Sequence swaps in a minibinder against Globicatella thioredoxin

The target is the thiol reductase thioredoxin from Globicatella.

Target sequence: MNEIETYLEQIKVFEEISPVKGIELLEQEGTIIYIGRKTCPYCRRFVNKLNKVAQEHQYKIYLIDSESEEYDFKDIQSFREQFNIPTVPGFLVKQASGVAVRCDSSMTEKEIVQMIEEK

Starting binder sequence: SSEEDETLGMRIMQSVKDVIIPDPNSPEFKELMSPRGKEIVRRKFEELLPLVRYYRRLGYSREEIKRIISREAEAFFRALKRRLREIVRRR

The two are predicted to dock like this:
């Protein structure tokens, strides 16, 4: 299976949502969103780790496809601007203190879990 | 429409940038986000937008335009990456 086919298999455990829905969901404590695209090697490396974490911990993770043509591109841009996502992959968790955001494909599985579990 | 051409051009530029200069911790990424880096990108977008419109008027498909303009954007961002690394290295 090539790298893109692997990515497409790995994201099946996530629920794809629109950027507008993502903004709504990020008002709820515990919401987890990944934003990225299949054609980005850094996104593919990140998703490999995120898939393992999601399955191991049974986290509900939402996906925004940053290159999807199903959404108005302005809505993708607005989401990225609102949450300061200057590059992909973007990883967002609604913590008690607010929305935590990291754009760092080098996050380890442990760091991903820590970000999700932080109060 | 004119709005659709702008959207396609912006989408291409963002997609290519995200692939070629992806690492927010890199010095070239930090320089890209500076006012100078942003201005260089803005000027390139202004150069590419008329090409998107030109090919659309000639009847090229969306996919053909995406392919052509993506090649130009890729060359631009690879050259810009090298330039930004050189600027940072000289500091």
């Amino acid at each position: 299976m090539n790298e893109i086919e692997t990515y497409l298999e790995q994201i099946k455990v996530f629920e794809e949502i629109s950027p507008v829905k993502g903004i709504e969901l990020l008002e709820q404590e515990g919401t987890i969103i990944y934003i990225g695209r299949k054609t980005c090697p850094y996104c593919r490396r990140f998703v490999n780790k995120l898939n393992k974490v999601a399955q191991e911990h049974q986290y509900k993770i939402y996906l925004i496809d940053s290159e999807s043509e199903e959404y108005d591109f302005k809505d993708i841009q607005s989401f990225r601007e609102q949450f300061n996502i200057p590059t992909v992959p973007g990883f967002l968790v609604k913590q008690a203190s607010g929305v935590a955001v990291r754009c760092d494909s080098s996050m380890t599985e442990k760091e991903i879990v820590q970000m999700i579990e932080e109060k | 429409s004119s709005e659709e051409d702008e959207t396609l051009g912006m989408r291409i530029m963002q997609s290519v940038k995200d692939v070629i200069i992806p690492d927010p911790n890199s010095p070239e990424f930090k320089e890209l986000m500076s006012p100078r880096g942003k201005e260089i990108v803005r000027r390139k977008f202004e150069e590419l937008l008329p090409l998107v419109r030109y090919y659309r008027r000639l009847g090229y498909s969306r996919e053909e335009i995406k392919r052509i303009i993506s090649r130009e954007a890729e060359a631009f961002f690879r050259a810009l990456k090298r330039r930004l690394r050189e600027i940072v290295r000289r500091r």

All structures and binding effects described here are predicted by computation, and none is measured in a laboratory.

(1) For the R11V/D18L/V19E/I21T mutant, predicted binding deteriorates relative to the starting design, which remains the reference. In that design, binder R11 lies against target F73 and hydrogen-bonds to the target's S68 backbone, while binder D18 forms a salt bridge with target R80. Binder V19 and I21 make only glancing contacts. The mutant cannot be placed reliably, but V11 and L18 lack the groups needed for those polar bonds.

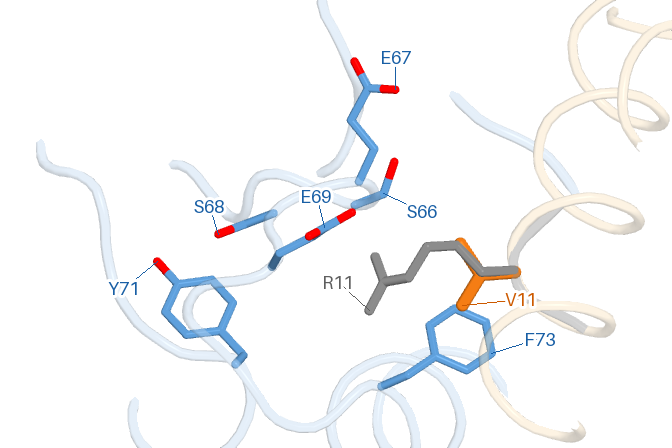
R11V overlaid on the reference pose near target S68 and F73, with the old side chain gray, the new one orange and target residues blue. In every panel, a dashed line is a polar contact in that particular model; the description keeps to bonds found in a majority of the models.

(2) Provided R11N/Q14E is present, the binder's hold is expected to loosen, and neither swap is kept. Binder Q14, on helix 1, hydrogen-bonds to target R80 in the reference. Glutamate could in principle pair with that arginine, but no dependable complex emerges. The short N11 may fail to reach target S68 and F73.

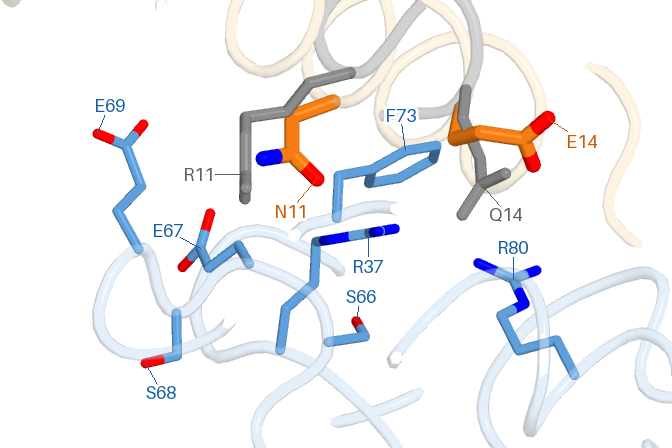
R11N/Q14E beside target S68, F73 and R80.

(3) With M10L/R11V/I21V/F29I, modelled binding suffers, and the reference stands. Binder M10 and I21 originally just graze the target, whereas F29, on helix 2, rests against target P86 and T87. The mutant's position is uncertain. Loss of R11 is common to all the mutants so far, although it never occurs alone.

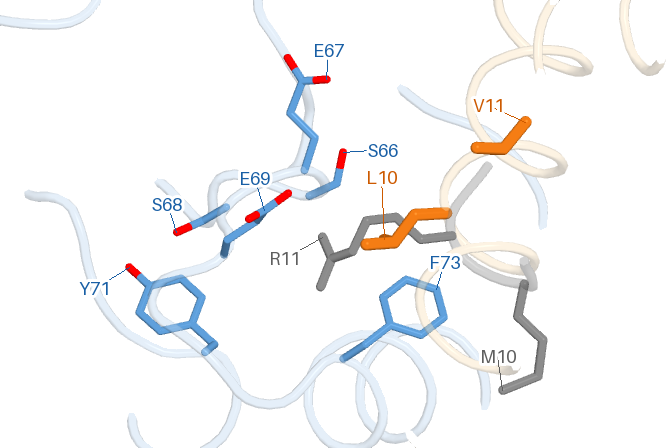
M10L/R11V overlaid on the reference pose near target S68 and F73.

(4) Once V19A/K66M is in the sequence, predicted affinity is lower, and the pair is dropped. Binder V19 skims target R37 and the stretch from T39 to Y42, while binder K66 has no lasting contact. Alanine may cover this patch less well, but there is no trustworthy pose to confirm it.

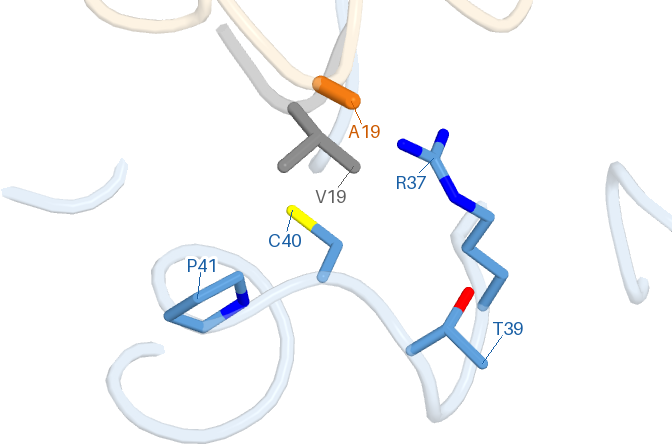
V19A beside target R37, T39, C40 and P41.

(5) Mutant M10F/F29M shows diminished binding in the model and is set aside. It adds a ring near target F73 and removes the one lying against target P86 and T87. Either crowding or a poorer fit could be responsible, as the new arrangement is unresolved.

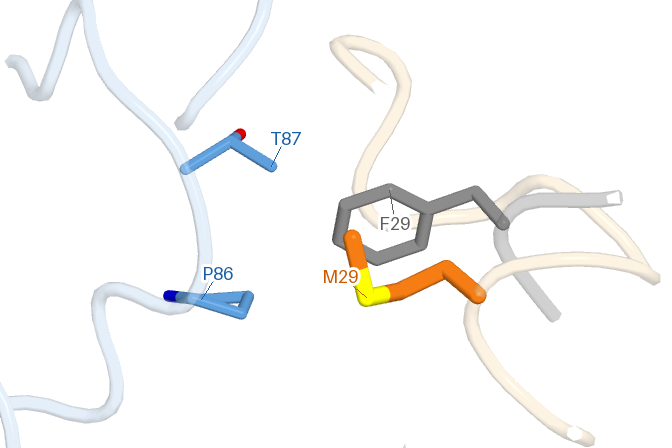
F29M beside target P86 and T87.

(6) For the S15E/I21F mutant, predicted binding improves greatly, and it becomes the reference. Binder E15 keeps serine's backbone hydrogen bond to target R37 and now also lies against that arginine, despite the like charge of target E67 nearby. Binder F21, like isoleucine, only brushes target T87. Elsewhere, the backbone bond to T87 passes from binder P22 to D18, binder P24 meets target P86, and binder Q14 loses its bond to target R80. Fuller contact with R37 is a plausible contributor, though neither swap is isolated.

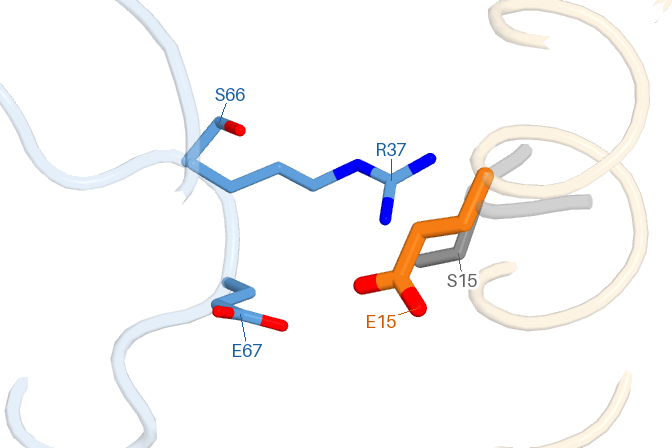
S15E beside target R37, S66 and E67.

(7) With E15D/R62M present, the binder's hold is expected to loosen sharply, so the reference is unchanged. Binder D15 retains the contacts with target R37 and adds a salt bridge to it. On helix 4, however, M62 gives up arginine's salt bridge to target E69, and binder P24 also parts from target P86. These losses may outweigh the new pairing.

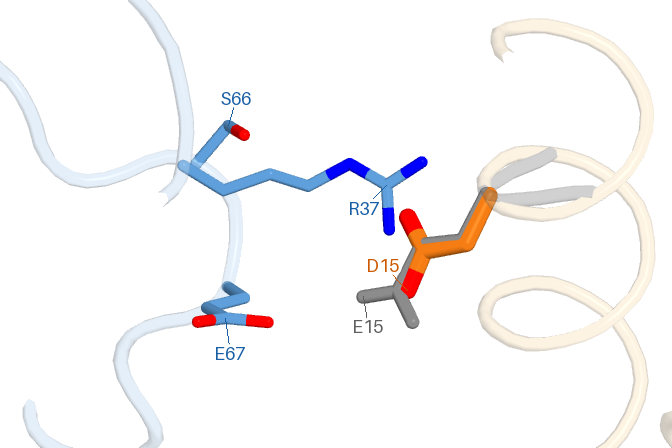
E15D beside target R37, S66 and E67.

(8) In the case of D18R/R62Y, computed binding suffers severely, and both swaps are discarded. The reference pairs binder D18 with target R80 and binder R62 with target E69. No reliable pose results, but the chemistry suggests that both bridges are lost and that R18 brings positive charge toward target R37 and R80.

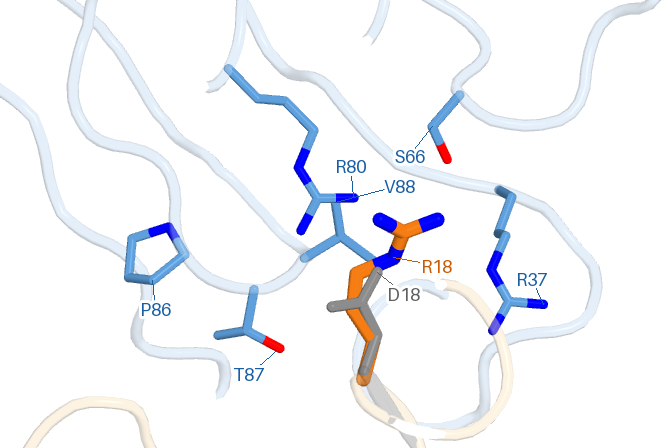
D18R overlaid on the reference pose near target R37, R80 and V88.

(9) Once G9A/D18E is in the sequence, predicted affinity is higher, and both swaps are carried forward. Binder D18 bridges only to target R80, whereas E18, one methylene longer, reaches both R37 and R80 and lies along target T87 and V88. Binder M10 settles against target F73 as binder Q14 withdraws from F73 and R80. Binder A9 makes no steady contact but may stabilize helix 1, so the double bridge cannot take sole credit.

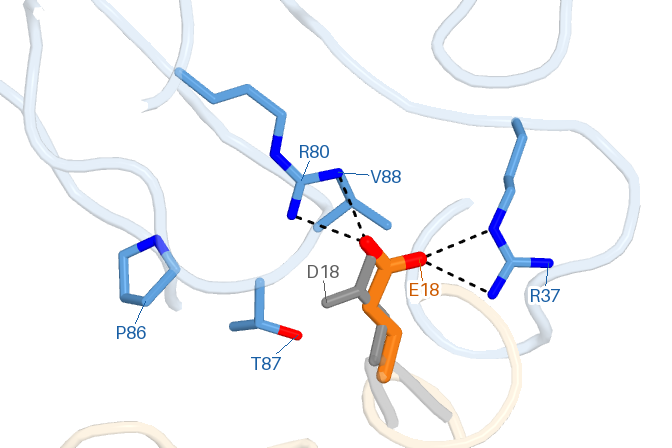
D18E beside target R37, R80, T87 and V88.

(10) Mutant T7I/E18S/F29Y/R62H has greatly diminished predicted binding and is not retained. In the reference, binder T7 touches target F73 and binder F29 touches target P86. The mutant's contacts cannot be assigned, but uncharged S18 and mostly neutral H62 would be poor partners for target R37, R80 and E69.

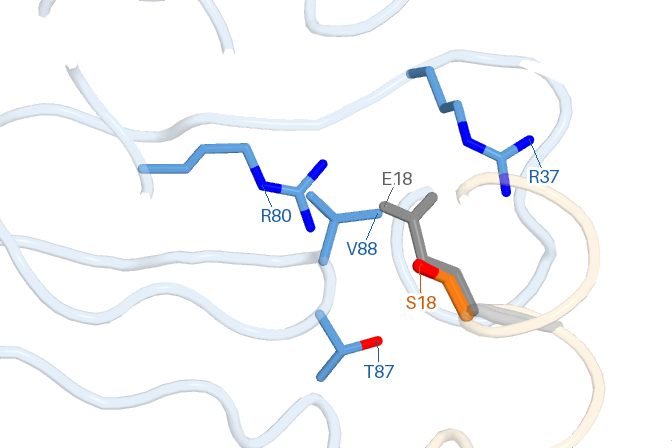
E18S overlaid on the reference pose near target R37 and R80.

(11) For the E18D/R62E mutant, modelled binding deteriorates steeply, leaving the reference in place. No convincing complex forms. Binder D18 presumably gives up the bridge to target R37, yet earlier references dock with aspartate here. The charge reversal at binder position 62, opposite target E69, therefore probably adds to the damage.

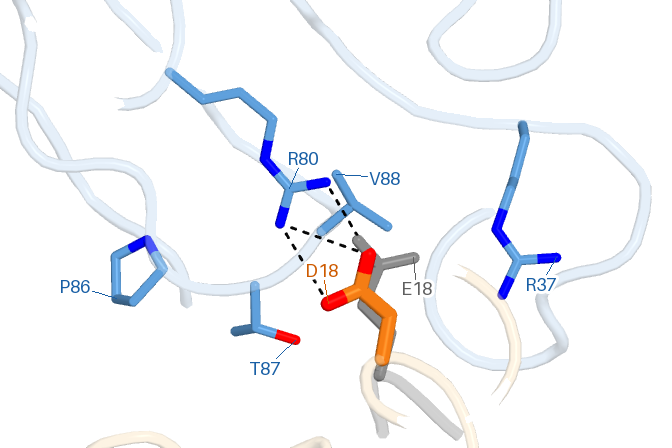
E18D beside target R37, R80 and V88.

(12) Provided R11P/Q14M is present, the hold is predicted to loosen greatly, and the pair is rejected. In the reference, binder R11 contacts target F73 and the S66 backbone, and binder Q14 hydrogen-bonds to target Q77. The mutant has no well-defined placement. Both polar side chains are gone, and proline may also distort helix 1.

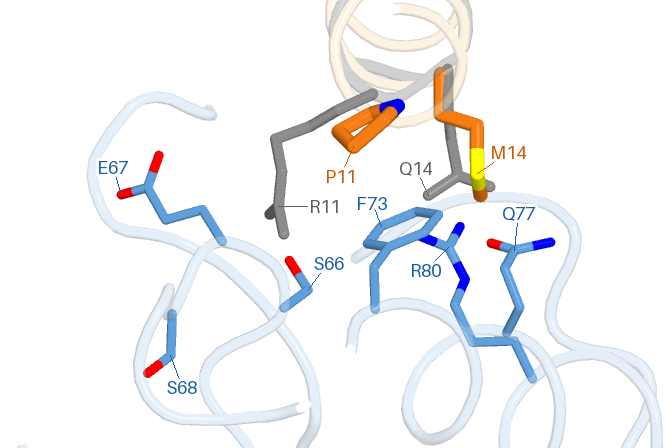
R11P/Q14M beside target S66, F73 and Q77.

(13) With E6R/K17R/F21I/R36E, computed binding improves, and all four swaps enter the reference. Where binder K17 only grazes target P86, R17 hydrogen-bonds to the P86 backbone and to target T87, despite sitting near positive target R80. Arginine's several donor groups may suit this loop. Binder R6, I21 and E36 have no steady target contacts, although indirect effects remain possible. The return to I21 suggests that F21 is dispensable.

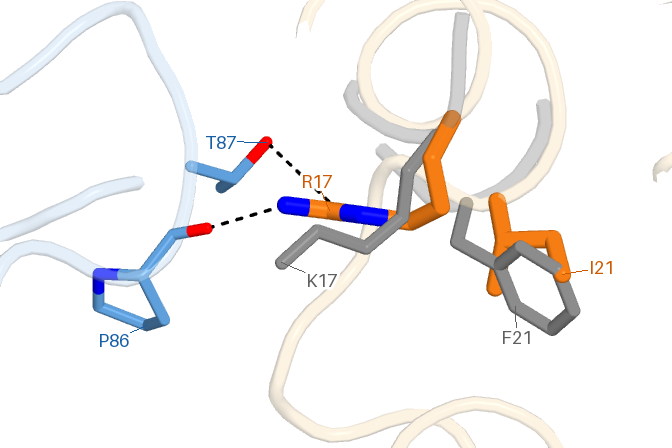
K17R/F21I beside target P86 and T87.

(14) Once E15M/R62K is in the sequence, predicted affinity is about unchanged, and the reference is kept. Binder M15 preserves the contacts with target R37 and rests against target E67 without a like charge, while binder K62 maintains the bridge to target E69. Binder R11 loses its bond to target S66. The result suggests that position 15 needs no acid and that either positive residue can serve at 62.

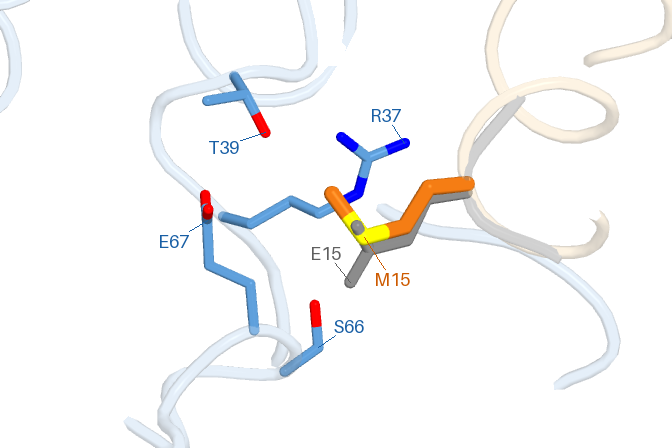
E15M beside target R37 and E67.

(15) Mutant P22D/F29I shows strongly diminished binding in the model and is dropped. In the binder's loop, D22 stays against target Y42 and adds a hydrogen bond to it. However, binder I29 no longer reaches target P86 and T87, and binder R17 loses its bond to T87. Removing proline may also slacken the loop, an effect inseparable here from the loss of the ring at 29.

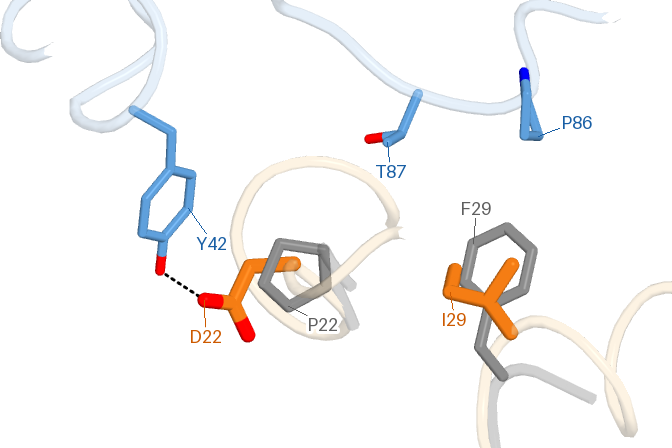
P22D/F29I beside target Y42, P86 and T87.

(16) For the E15N/F29Y mutant, predicted binding persists roughly unchanged, and the reference stays. Binder N15 keeps the contacts with target R37, while binder Y29 only skims target P86. The binder's R11, R17 and E18 lose contacts with target S66, T87 and V88, respectively. New contacts from binder P22 to target T87 and binder P24 to target P86 may compensate.

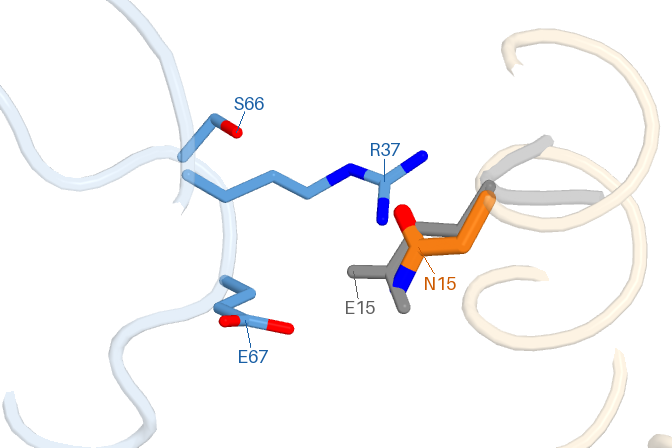
E15N beside target R37, S66 and E67.

(17) With E18D/V19E/P22H/L58R present, the hold is expected to loosen markedly, and no swap is kept. Binder D18 retains target R80 but loses R37, and binder E19 trades a backbone bond to target Y42 for contact with P41. Binder H22 adds hydrogen bonds to target Y42 and T87, binder R17 loses its bond to T87, and binder R58 finds no steady partner. The added bonds apparently cannot offset the shorter acid and the other changes.

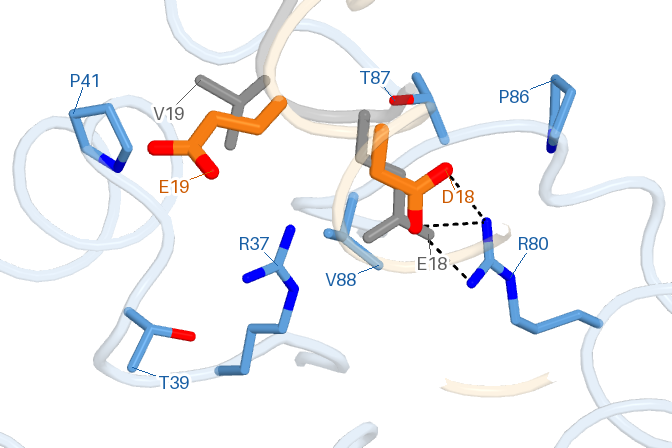
E18D/V19E beside target R37, P41 and R80.

(18) In the case of M10Q/E18T, modelled binding suffers heavily, and the reference stands. The mutant cannot be docked with confidence. Binder T18 has no charge with which to bridge target R37 and R80, and polar Q10 may suit target F73 less well than methionine does.

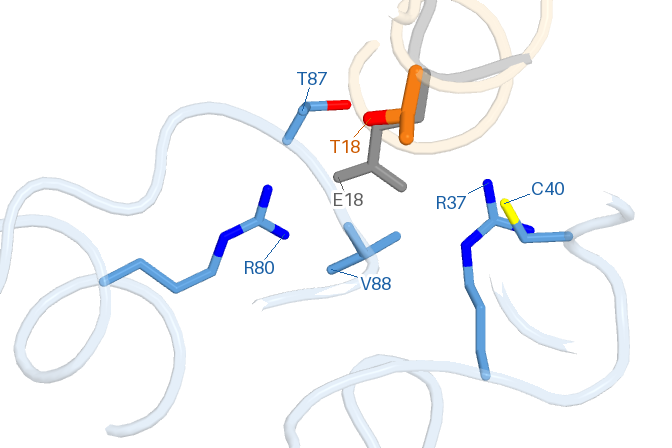
E18T overlaid on the reference pose near target R37, R80 and V88.

(19) Once Q14D/E18D is in the sequence, predicted affinity is far lower, and the pair is discarded. No dependable pose is available. Both binder side chains become shorter, which may cost position 14 its hydrogen bond to target Q77 and position 18 its bridge to target R37.

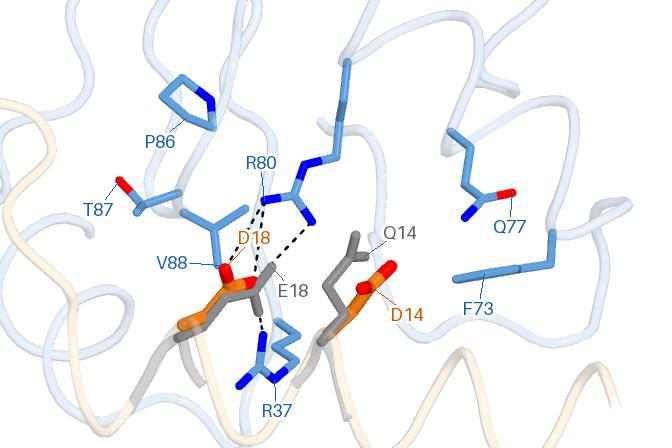
Q14D/E18D beside target R37, Q77 and R80.

The best design overall is mutant 13, which differs from the start by E6R/G9A/S15E/K17R/D18E/R36E. Its interface is modelled with confidence, and its predicted binding is far better than that of the starting design.

Final binder sequence: SSEEDRTLAMRIMQEVREVIIPDPNSPEFKELMSPEGKEIVRRKFEELLPLVRYYRRLGYSREEIKRIISREAEAFFRALKRRLREIVRRR

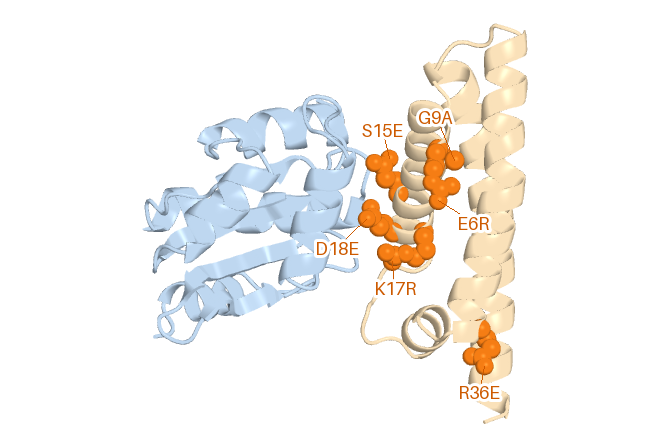
The final complex, with the target pale blue, the binder pale orange and side chains that differ from the start as orange spheres.

The predictions favor a binder whose first helix carries most of the interface, although every preference is inferred from combined swaps. At its center, glutamate at binder position 18 spans target R37 and R80. Binder R17 offers hydrogen bonds to target P86 and T87, and binder Q14 to target Q77. Binder T7, M10 and R11 gather around target F73, with R11 also bonding to the target backbone. Position 15 appears to need contact with target R37 more than charge, since glutamate, methionine and asparagine all serve.

Beyond that helix, the predictions favor binder P22 against target Y42, an aromatic residue at 29 near target P86, and arginine or lysine at 62 opposite target E69. They disfavor mutants that shorten, neutralize or reverse the acid at 18, remove the positive charge at 62, or replace binder M10, R11, Q14, V19 or P22. An added hydrogen bond or salt bridge does not ensure better predicted binding when established contacts are lost with it.